Designing a minibinder for a PAAR domain-containing protein

The target is a PAAR domain-containing protein from Pseudomonadota.

Target sequence: MRRYHITVGAKTTVDGTVRTGWQCSTINGLAMAREGDEVYCPECDSTGEIVCDGPRLVDLLEGRNAALDGDLCKCKCDPPPRLIANQTLRCQEIDGGAVAPRPRAAAQPAAPAAARQSVTEPRPSGF

Starting binder: QREFTFNYLGPQGEPVIKSFMGKSFAEAYVEFWKFEFEQMPYLSPEDRRIMERDIREMERAAANQ

The predicted pose of the binder on its target:
Amino acid sequence: MRRYHITVGAKTTVDGTVRTGWQCSTINGLAMAREGDEVYCPECDSTGEIVCDGPRLVDLLEGRNAALDGDLCKCKCDPPPRLIANQTLRCQEIDGGAVAPRPRAAAQPAAPAAARQSVTEPRPSGF
Amino acid sequence: QREFTFNYLGPQGEPVIKSFMGKSFAEAYVEFWKFEFEQMPYLSPEDRRIMERDIREMERAAANQ
Repeated sequence: MRRYHITVGAKTTVDGTVRTGWQCSTINGLAMAREGDEVYCPECDSTGEIVCDGPRLVDLLEGRNAALDGDLCKCKCDPPPRLIANQTLRCQEIDGGAVAPRPRAAAQPAAPAAARQSVTEPRPSGF
Repeated sequence: QREFTFNYLGPQGEPVIKSFMGKSFAEAYVEFWKFEFEQMPYLSPEDRRIMERDIREMERAAANQ
């Protein structure tokens, strides 16, 4: 299965918006988001945070798990909205043997960013 | 060992294709991430140490795939 990375500006199922990310790695010039990053949710008018959910590879961005399509926005909504990736250039290919990430201490504040595009072009799925 | 191909856009948008070997996508992805890590400018020594530790954790997890 394929799960695409989340960047700043990605939406949720209720039109929420990812507000923060890790500036050291970008996709299309937008910072990659991690577990614990901020998401504004207009549905409940609150600022939530990303909570990783479902199978994934261990993929750490300065001590925090990379956020993926379908991860949760932990806000005041019940059930929590899910994140929707807005790009198809970089993903994890998960073969059903992936492990849930272990809890980690909160990451240090982001280092000064040098924006860098990092893309994995998806192979055409239709041939 | 299998070969996995990653498409990479450089800082100025130039297309680059990189291939890495691994028993799984996870192992090849860790190698691709190491390549990307070497491209990152302006990391403090502390941030580098944290990321190098992260890479080792990712390597161990990928090897158990």

All structures and binding outcomes here are computed predictions, not laboratory measurements.

1. Might the binder with N7D, E57Q and M58L be expected to bind more poorly than the starting design? Yes, far poorer binding is expected, and no reliable pose emerges. In the starting binder's second helix, M58 lies against target V58, D59 and L60, and binder E57 against target L60. Binder N7, in the first strand, has no steady contact. Branched leucine may fit less well than flexible methionine, but the substitutions cannot be judged separately.

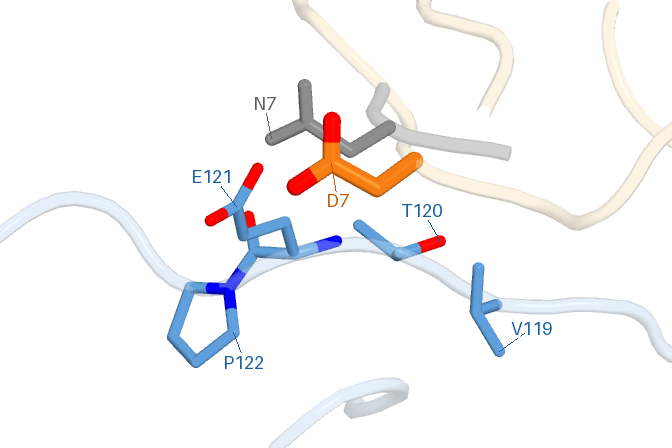
N7D laid onto the earlier pose, with the old side chain gray, the new one orange, and target V119, T120, E121 and P122 blue. Throughout, dashed lines are the polar contacts of just the one model drawn; the text goes by what most predictions agree on, which may be fewer bonds.

2. Would ordering L9K with M51K give me a better binder than I have now? Yes, a better one is predicted, and it becomes the current lead. In the binder's second helix, M51 rests on target W22, whereas the new lysine hydrogen-bonds to target S25. Binder K9 grazes target N28 and L89, where leucine had no steady partner. The pose shifts: binder Y29 moves from target D59 to H5, binder W33 leaves target W22, and binder L43 and D47 meet target C24. A hydrogen-bond donor may suit this target loop, though either lysine could be responsible.

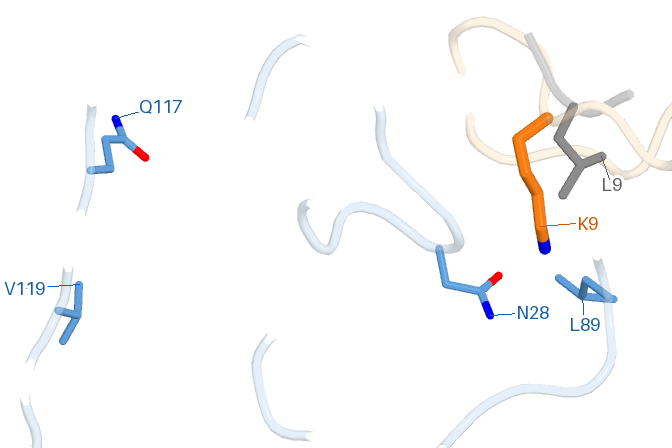
L9K with target N28, L89, Q117 and V119.

3. Do Y29L, R53K and E57D leave binding intact? No, they severely impair predicted binding, leaving no dependable pose. In the current lead, Y29 of the first helix hydrogen-bonds to target H5 and lies against target R90. Binder E57 touches target L60 and forms a salt bridge with target R102, while binder R53 only brushes target E62 and G63. Leucine lacks tyrosine's ring and hydroxyl, and aspartate has less reach than glutamate, so either could contribute.

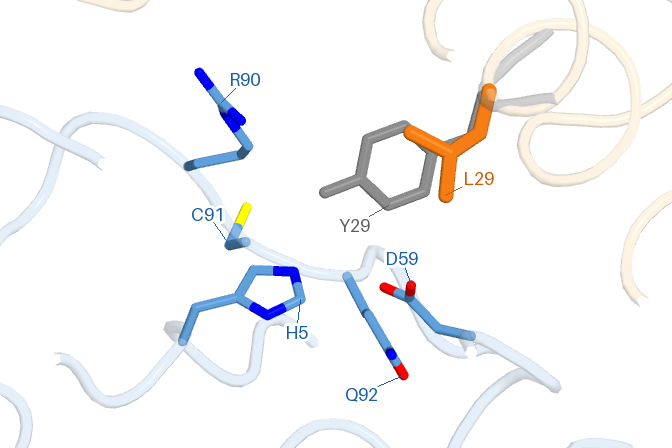
Y29L laid onto the earlier pose, with target H5, D59 and R90.

4. With Y29F, E36R and A61E, does the binder become less sticky toward the target? Yes, it is predicted to be much less sticky, and its placement is uncertain. Y29F removes the hydroxyl that can bond to target H5. E36R replaces a salt bridge from the first helix to target R90 with a potential repulsion. A61E puts a larger, charged group where alanine meets hydrophobic target V58. Each is a plausible cause.

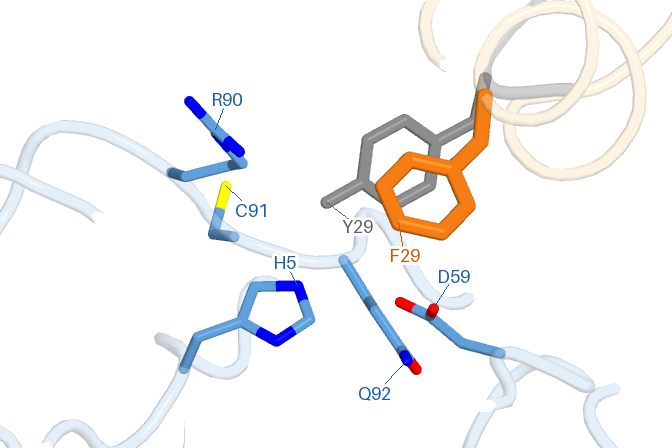
Y29F laid onto the earlier pose, with target H5, D59 and R90.

5. Is the variant with M40W and M58I better, worse or the same as the current lead? It is predicted to be far worse, with no convincing pose. Binder M40, in a loop, only skims target C24, and tryptophan adds considerable bulk there. Isoleucine branches close to the backbone and may not follow target V58, D59 and L60 as binder M58 does.

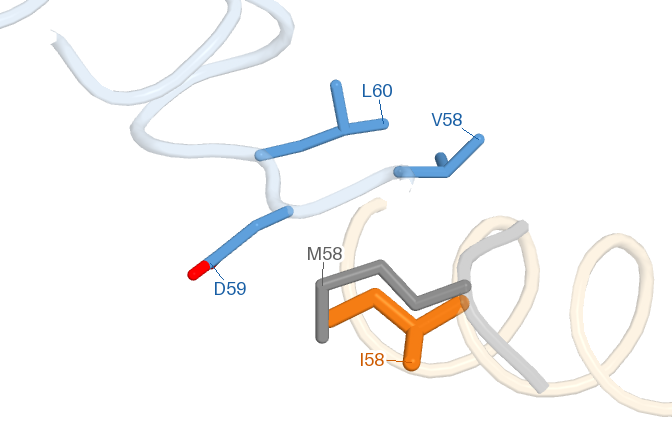
M58I laid onto the earlier pose, with target V58, D59 and L60.

6. How does E36D with K51Y stack up against the current lead? It falls behind in predicted binding and adopts a different pose. The salt bridge from binder E36 to target R90 disappears, as does the hydrogen bond from binder K51 to target S25, and neither replacement finds a steady partner. Aspartate keeps the charge, so length may matter at binder position 36, although the bulky tyrosine could also explain the loss.

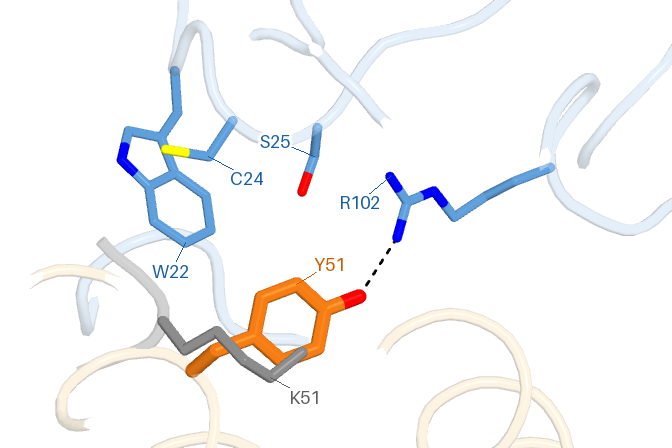
K51Y with target W22, C24, S25 and R102.

7. Might N7H, F25M and I50F together be expected to weaken binding? Yes, much weaker binding is expected, and the binder cannot be placed reliably. In the current lead, F25 of the first helix covers target L57, Q92 and E93, a patch that may prefer a flat ring to methionine. Binder I50 fits against target W22 and E62, and binder N7 against target L89, so larger rings could crowd either site.

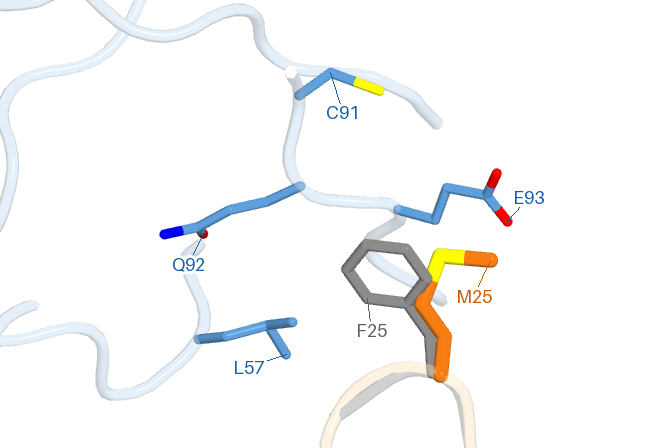
F25M laid onto the earlier pose, with target L57, Q92 and E93.

8. Would ordering E36L with M58V give me a better binder? No, a worse one is predicted, in a different pose. Binder L36 meets target I84 instead of pairing with target R90, and binder V58 meets target M1 instead of target V58, D59 and L60. Losing the charge, shortening the methionine, or both may loosen the hold on the original site.

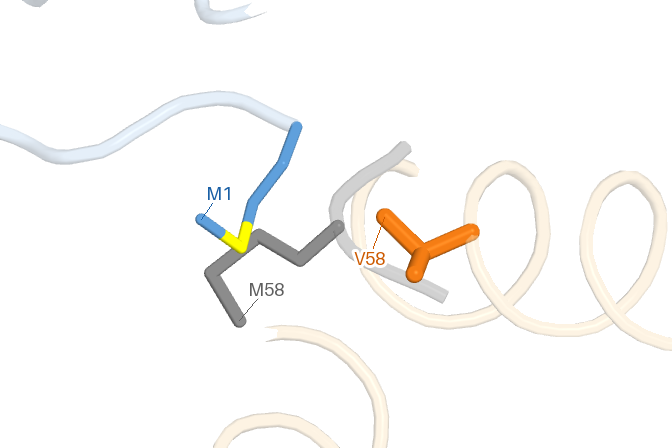
M58V with target M1, the old binder laid onto the new pose.

9. Do Q1G, W33R and M40E leave binding intact? Yes, they improve predicted binding, and this variant becomes the current lead. Binder W33, in the first helix, simply rests against target D59. Arginine forms a salt bridge with that aspartate and hydrogen-bonds to the backbone of target L60. Binder Y29 returns from target H5 to D59, and binder K51 switches its hydrogen bond from target S25 to the backbone of target C24. Binder position 1 still has no steady contact, and position 40 still only skims target C24. The new charge pairing is thus the likeliest explanation, though it is not tested alone.

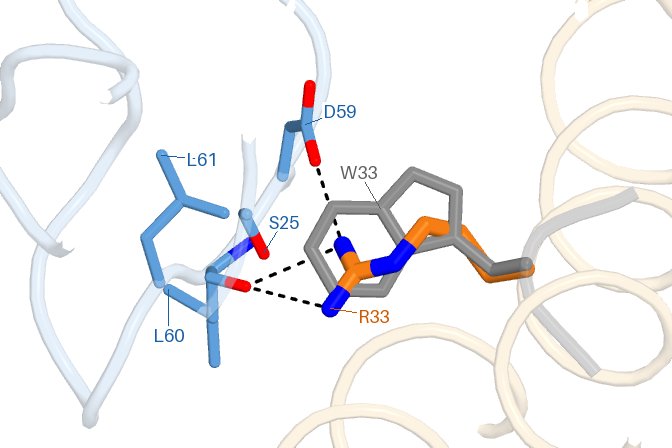
W33R with target S25, D59, L60 and L61.

10. With Y29R, R33K and D54E, does the binder become less sticky? Yes, far less sticky in the prediction, even though binder R29 and K33 both form salt bridges with target D59. The tyrosine ring is gone, as is the bond from binder R33 to the target L60 backbone. Binder E54, in the second helix, keeps aspartate's bonds to the backbone of target E62 and G63. However, the pose shifts, parting binder I50 from target E62 and binder M58 from target L60, and breaking binder N7's bond to the target L89 backbone. Added charge pairing apparently cannot make up for the altered fit.

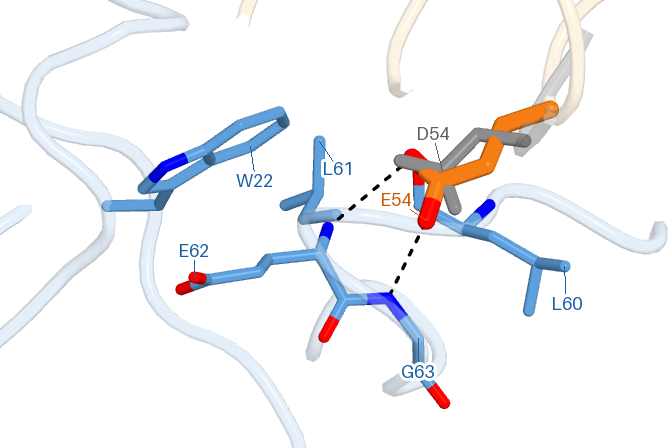
D54E with target W22, L60, E62 and G63.

11. Is the variant with E40M, D47E and M58L better, worse or the same as the current lead? Its computed binding is far worse, without a trustworthy pose. E40M restores a residue that earlier leads tolerate, and D47E lengthens a second-helix side chain lying against target C24. M58L again alters the contact with target V58, D59 and L60, which adds to the suspicion that methionine matters there without proving it.

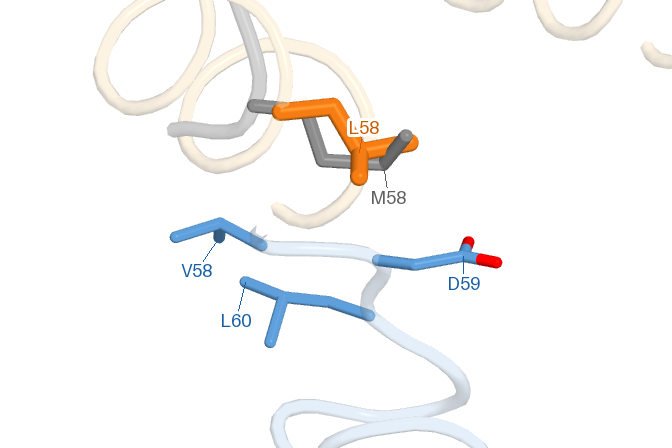
M58L laid onto the earlier pose, with target V58, D59 and L60.

12. How does L43F with E57Y compare with the current lead? It is predicted to trail far behind. Binder F43, in a loop, sits against target C24, which leucine only grazes. Binder Y57 keeps the contact with target L60 and adds target V58, but gives up glutamate's salt bridge to target R102. The lost charge or added bulk may hurt, yet the contacts do not explain so large a drop.

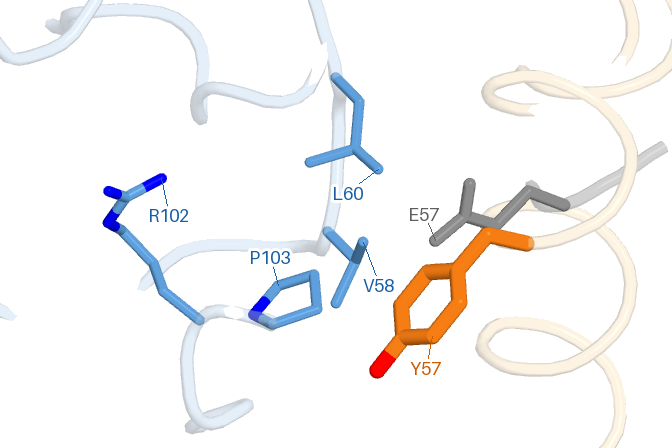
E57Y with target V58, L60, R102 and P103.

13. Might the variant with F37L and E52K be expected to bind more poorly? No, it is expected to bind better, and it becomes the current lead. Neither position 37 in the binder's first helix nor position 52 in its second makes steady contact with the target, before or after. The contacts do not explain the gain, though changes in helix packing or overall charge might.

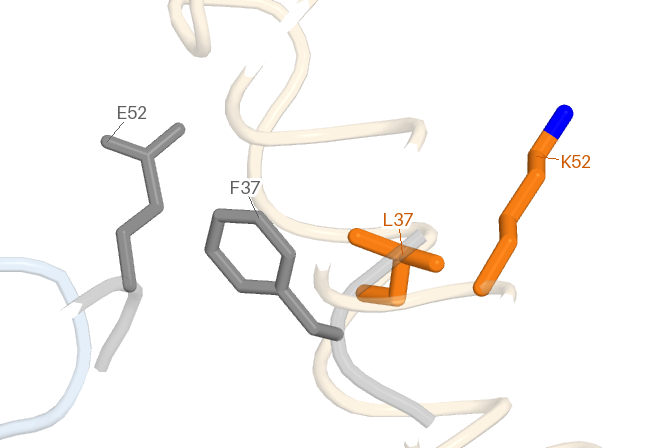
F37L and E52K, with no target residue close enough to draw.

14. Would ordering S19T with F32L give me a better binder? No, an about equivalent one is predicted, so the current lead stays. Binder position 19, in the second strand, has no steady contact either way. Binder F32, in the first helix, leans on target R90, which the smaller leucine scarcely reaches. As the pose shifts, binder Y29 settles against target R90 and binder R33 brings a like charge near it. These effects may roughly cancel.

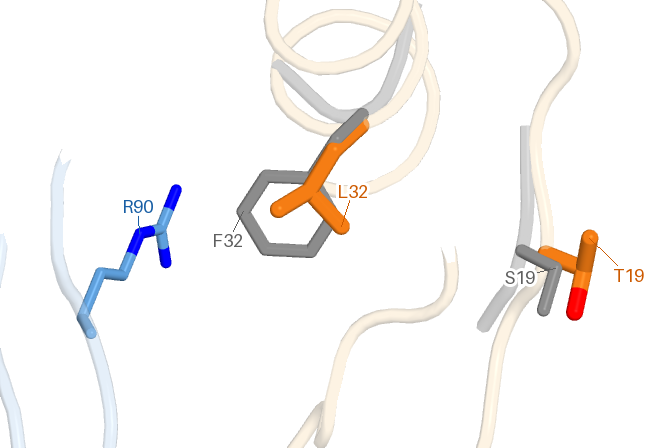
F32L and S19T with target R90.

15. Do K9L, R33Y and K51Q leave binding intact? No, they impair modelled binding. Binder Y33 hydrogen-bonds to target D59 but cannot form a salt bridge. Binder Q51 loses lysine's contact with target W22 and its bond to the target C24 backbone. In the shifted pose, binder Y29 leaves target D59 for H5 and R90. Binder L9 sits more fully against target N28, but that seems too little to compensate.

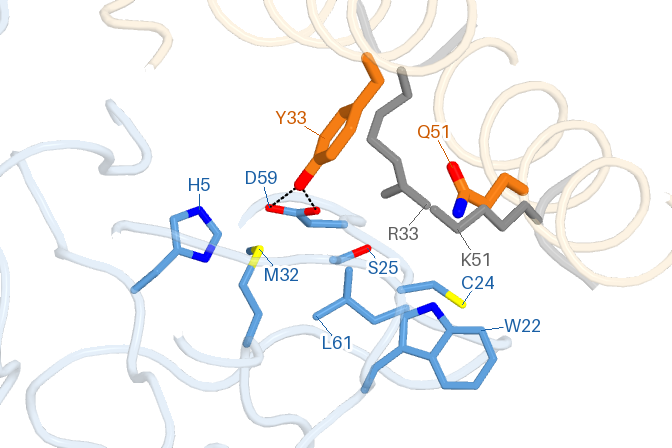
R33Y and K51Q with target H5, W22, C24 and D59.

16. With D54E and M58I, does the binder become less sticky? Yes, it is predicted to be much less sticky, with no settled pose. Binder D54 hydrogen-bonds to the backbone of target E62 and G63, while binder M58 covers target V58, D59 and L60 in the same loop. Lengthening one side chain and branching the other may spoil the spacing between helix and loop. Both substitutions appear in earlier large losses, but never alone.

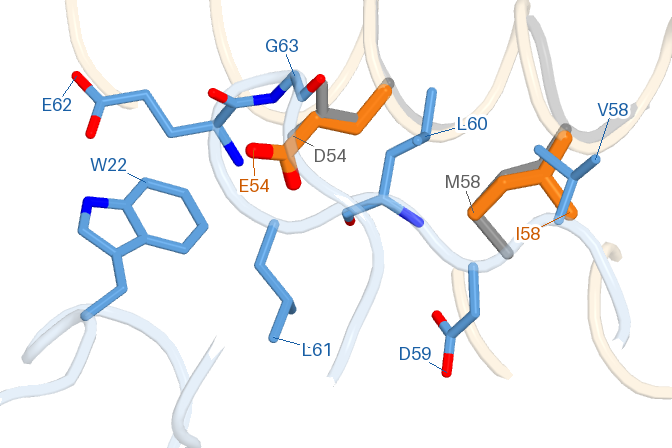
D54E and M58I laid onto the earlier pose, with target V58, D59, L60, E62 and G63.

17. Is the variant with F6M, F32L and E46K better, worse or the same as the current lead? It is predicted to be better, and it becomes the current lead. Binder positions 6, in the first strand, and 46, in the second helix, have no steady target contact before or after. F32L again reduces contact with target R90, and the pose shifts. Since F32L brings no gain alongside S19T, F6M or E46K may help indirectly, but the contacts do not show how.

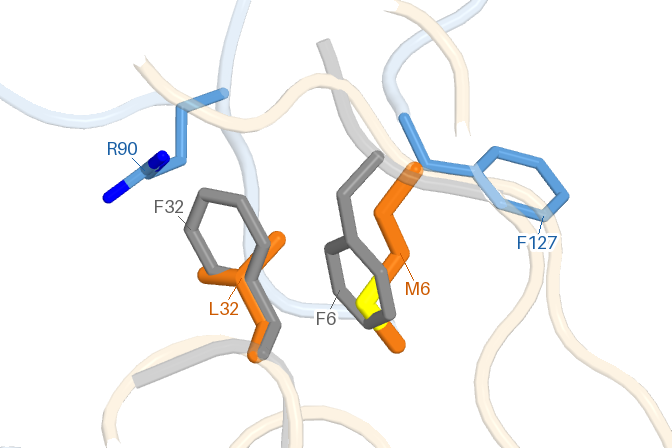
F32L and F6M with target R90 and F127.

The design from trial 17 is the best overall, with a confidently modelled interface and far better predicted binding than the start. It carries Q1G, F6M, L9K, F32L, W33R, F37L, M40E, E46K, M51K and E52K.

Final binder: GREFTMNYKGPQGEPVIKSFMGKSFAEAYVELRKFELEQEPYLSPKDRRIKKRDIREMERAAANQ

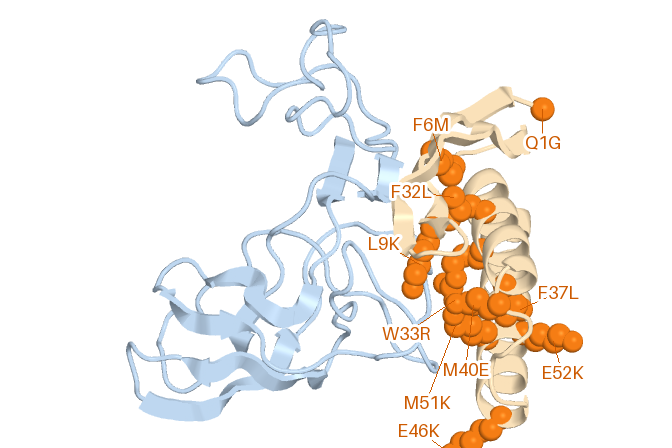
The final complex, with the target pale blue, the binder pale orange, and side chains that differ from the start as orange spheres.

What the predictions favor must be inferred from grouped substitutions. In the binder's first helix, they point to an aromatic F25 and a small A26 against target L57, a hydrogen-bonding Y29 and a positive R33 at target D59, and a long, acidic E36 reaching target R90. From the binder's strands, polar N7 bonds to the backbone of target L89, and binder K9 to target T26.

In the second helix, they favor a flexible, hydrophobic M58 over target V58, D59 and L60, flanked by the binder's E57 and small A61. The binder's short, acidic D54 accepts hydrogen bonds from the backbone of target E62 and G63. Binder D47, hydrophobic I50 and the long hydrogen-bond donor K51 together cover target W22 and C24.

The predictions disfavor combinations that put branched residues at binder position 58, replace Y29, E36 or E57, lengthen D54, or remove the charges of R33 and K51. Extra bulk or additional salt bridges do not ensure better predicted binding, while substitutions away from the interface can accompany gains when these central residues are kept.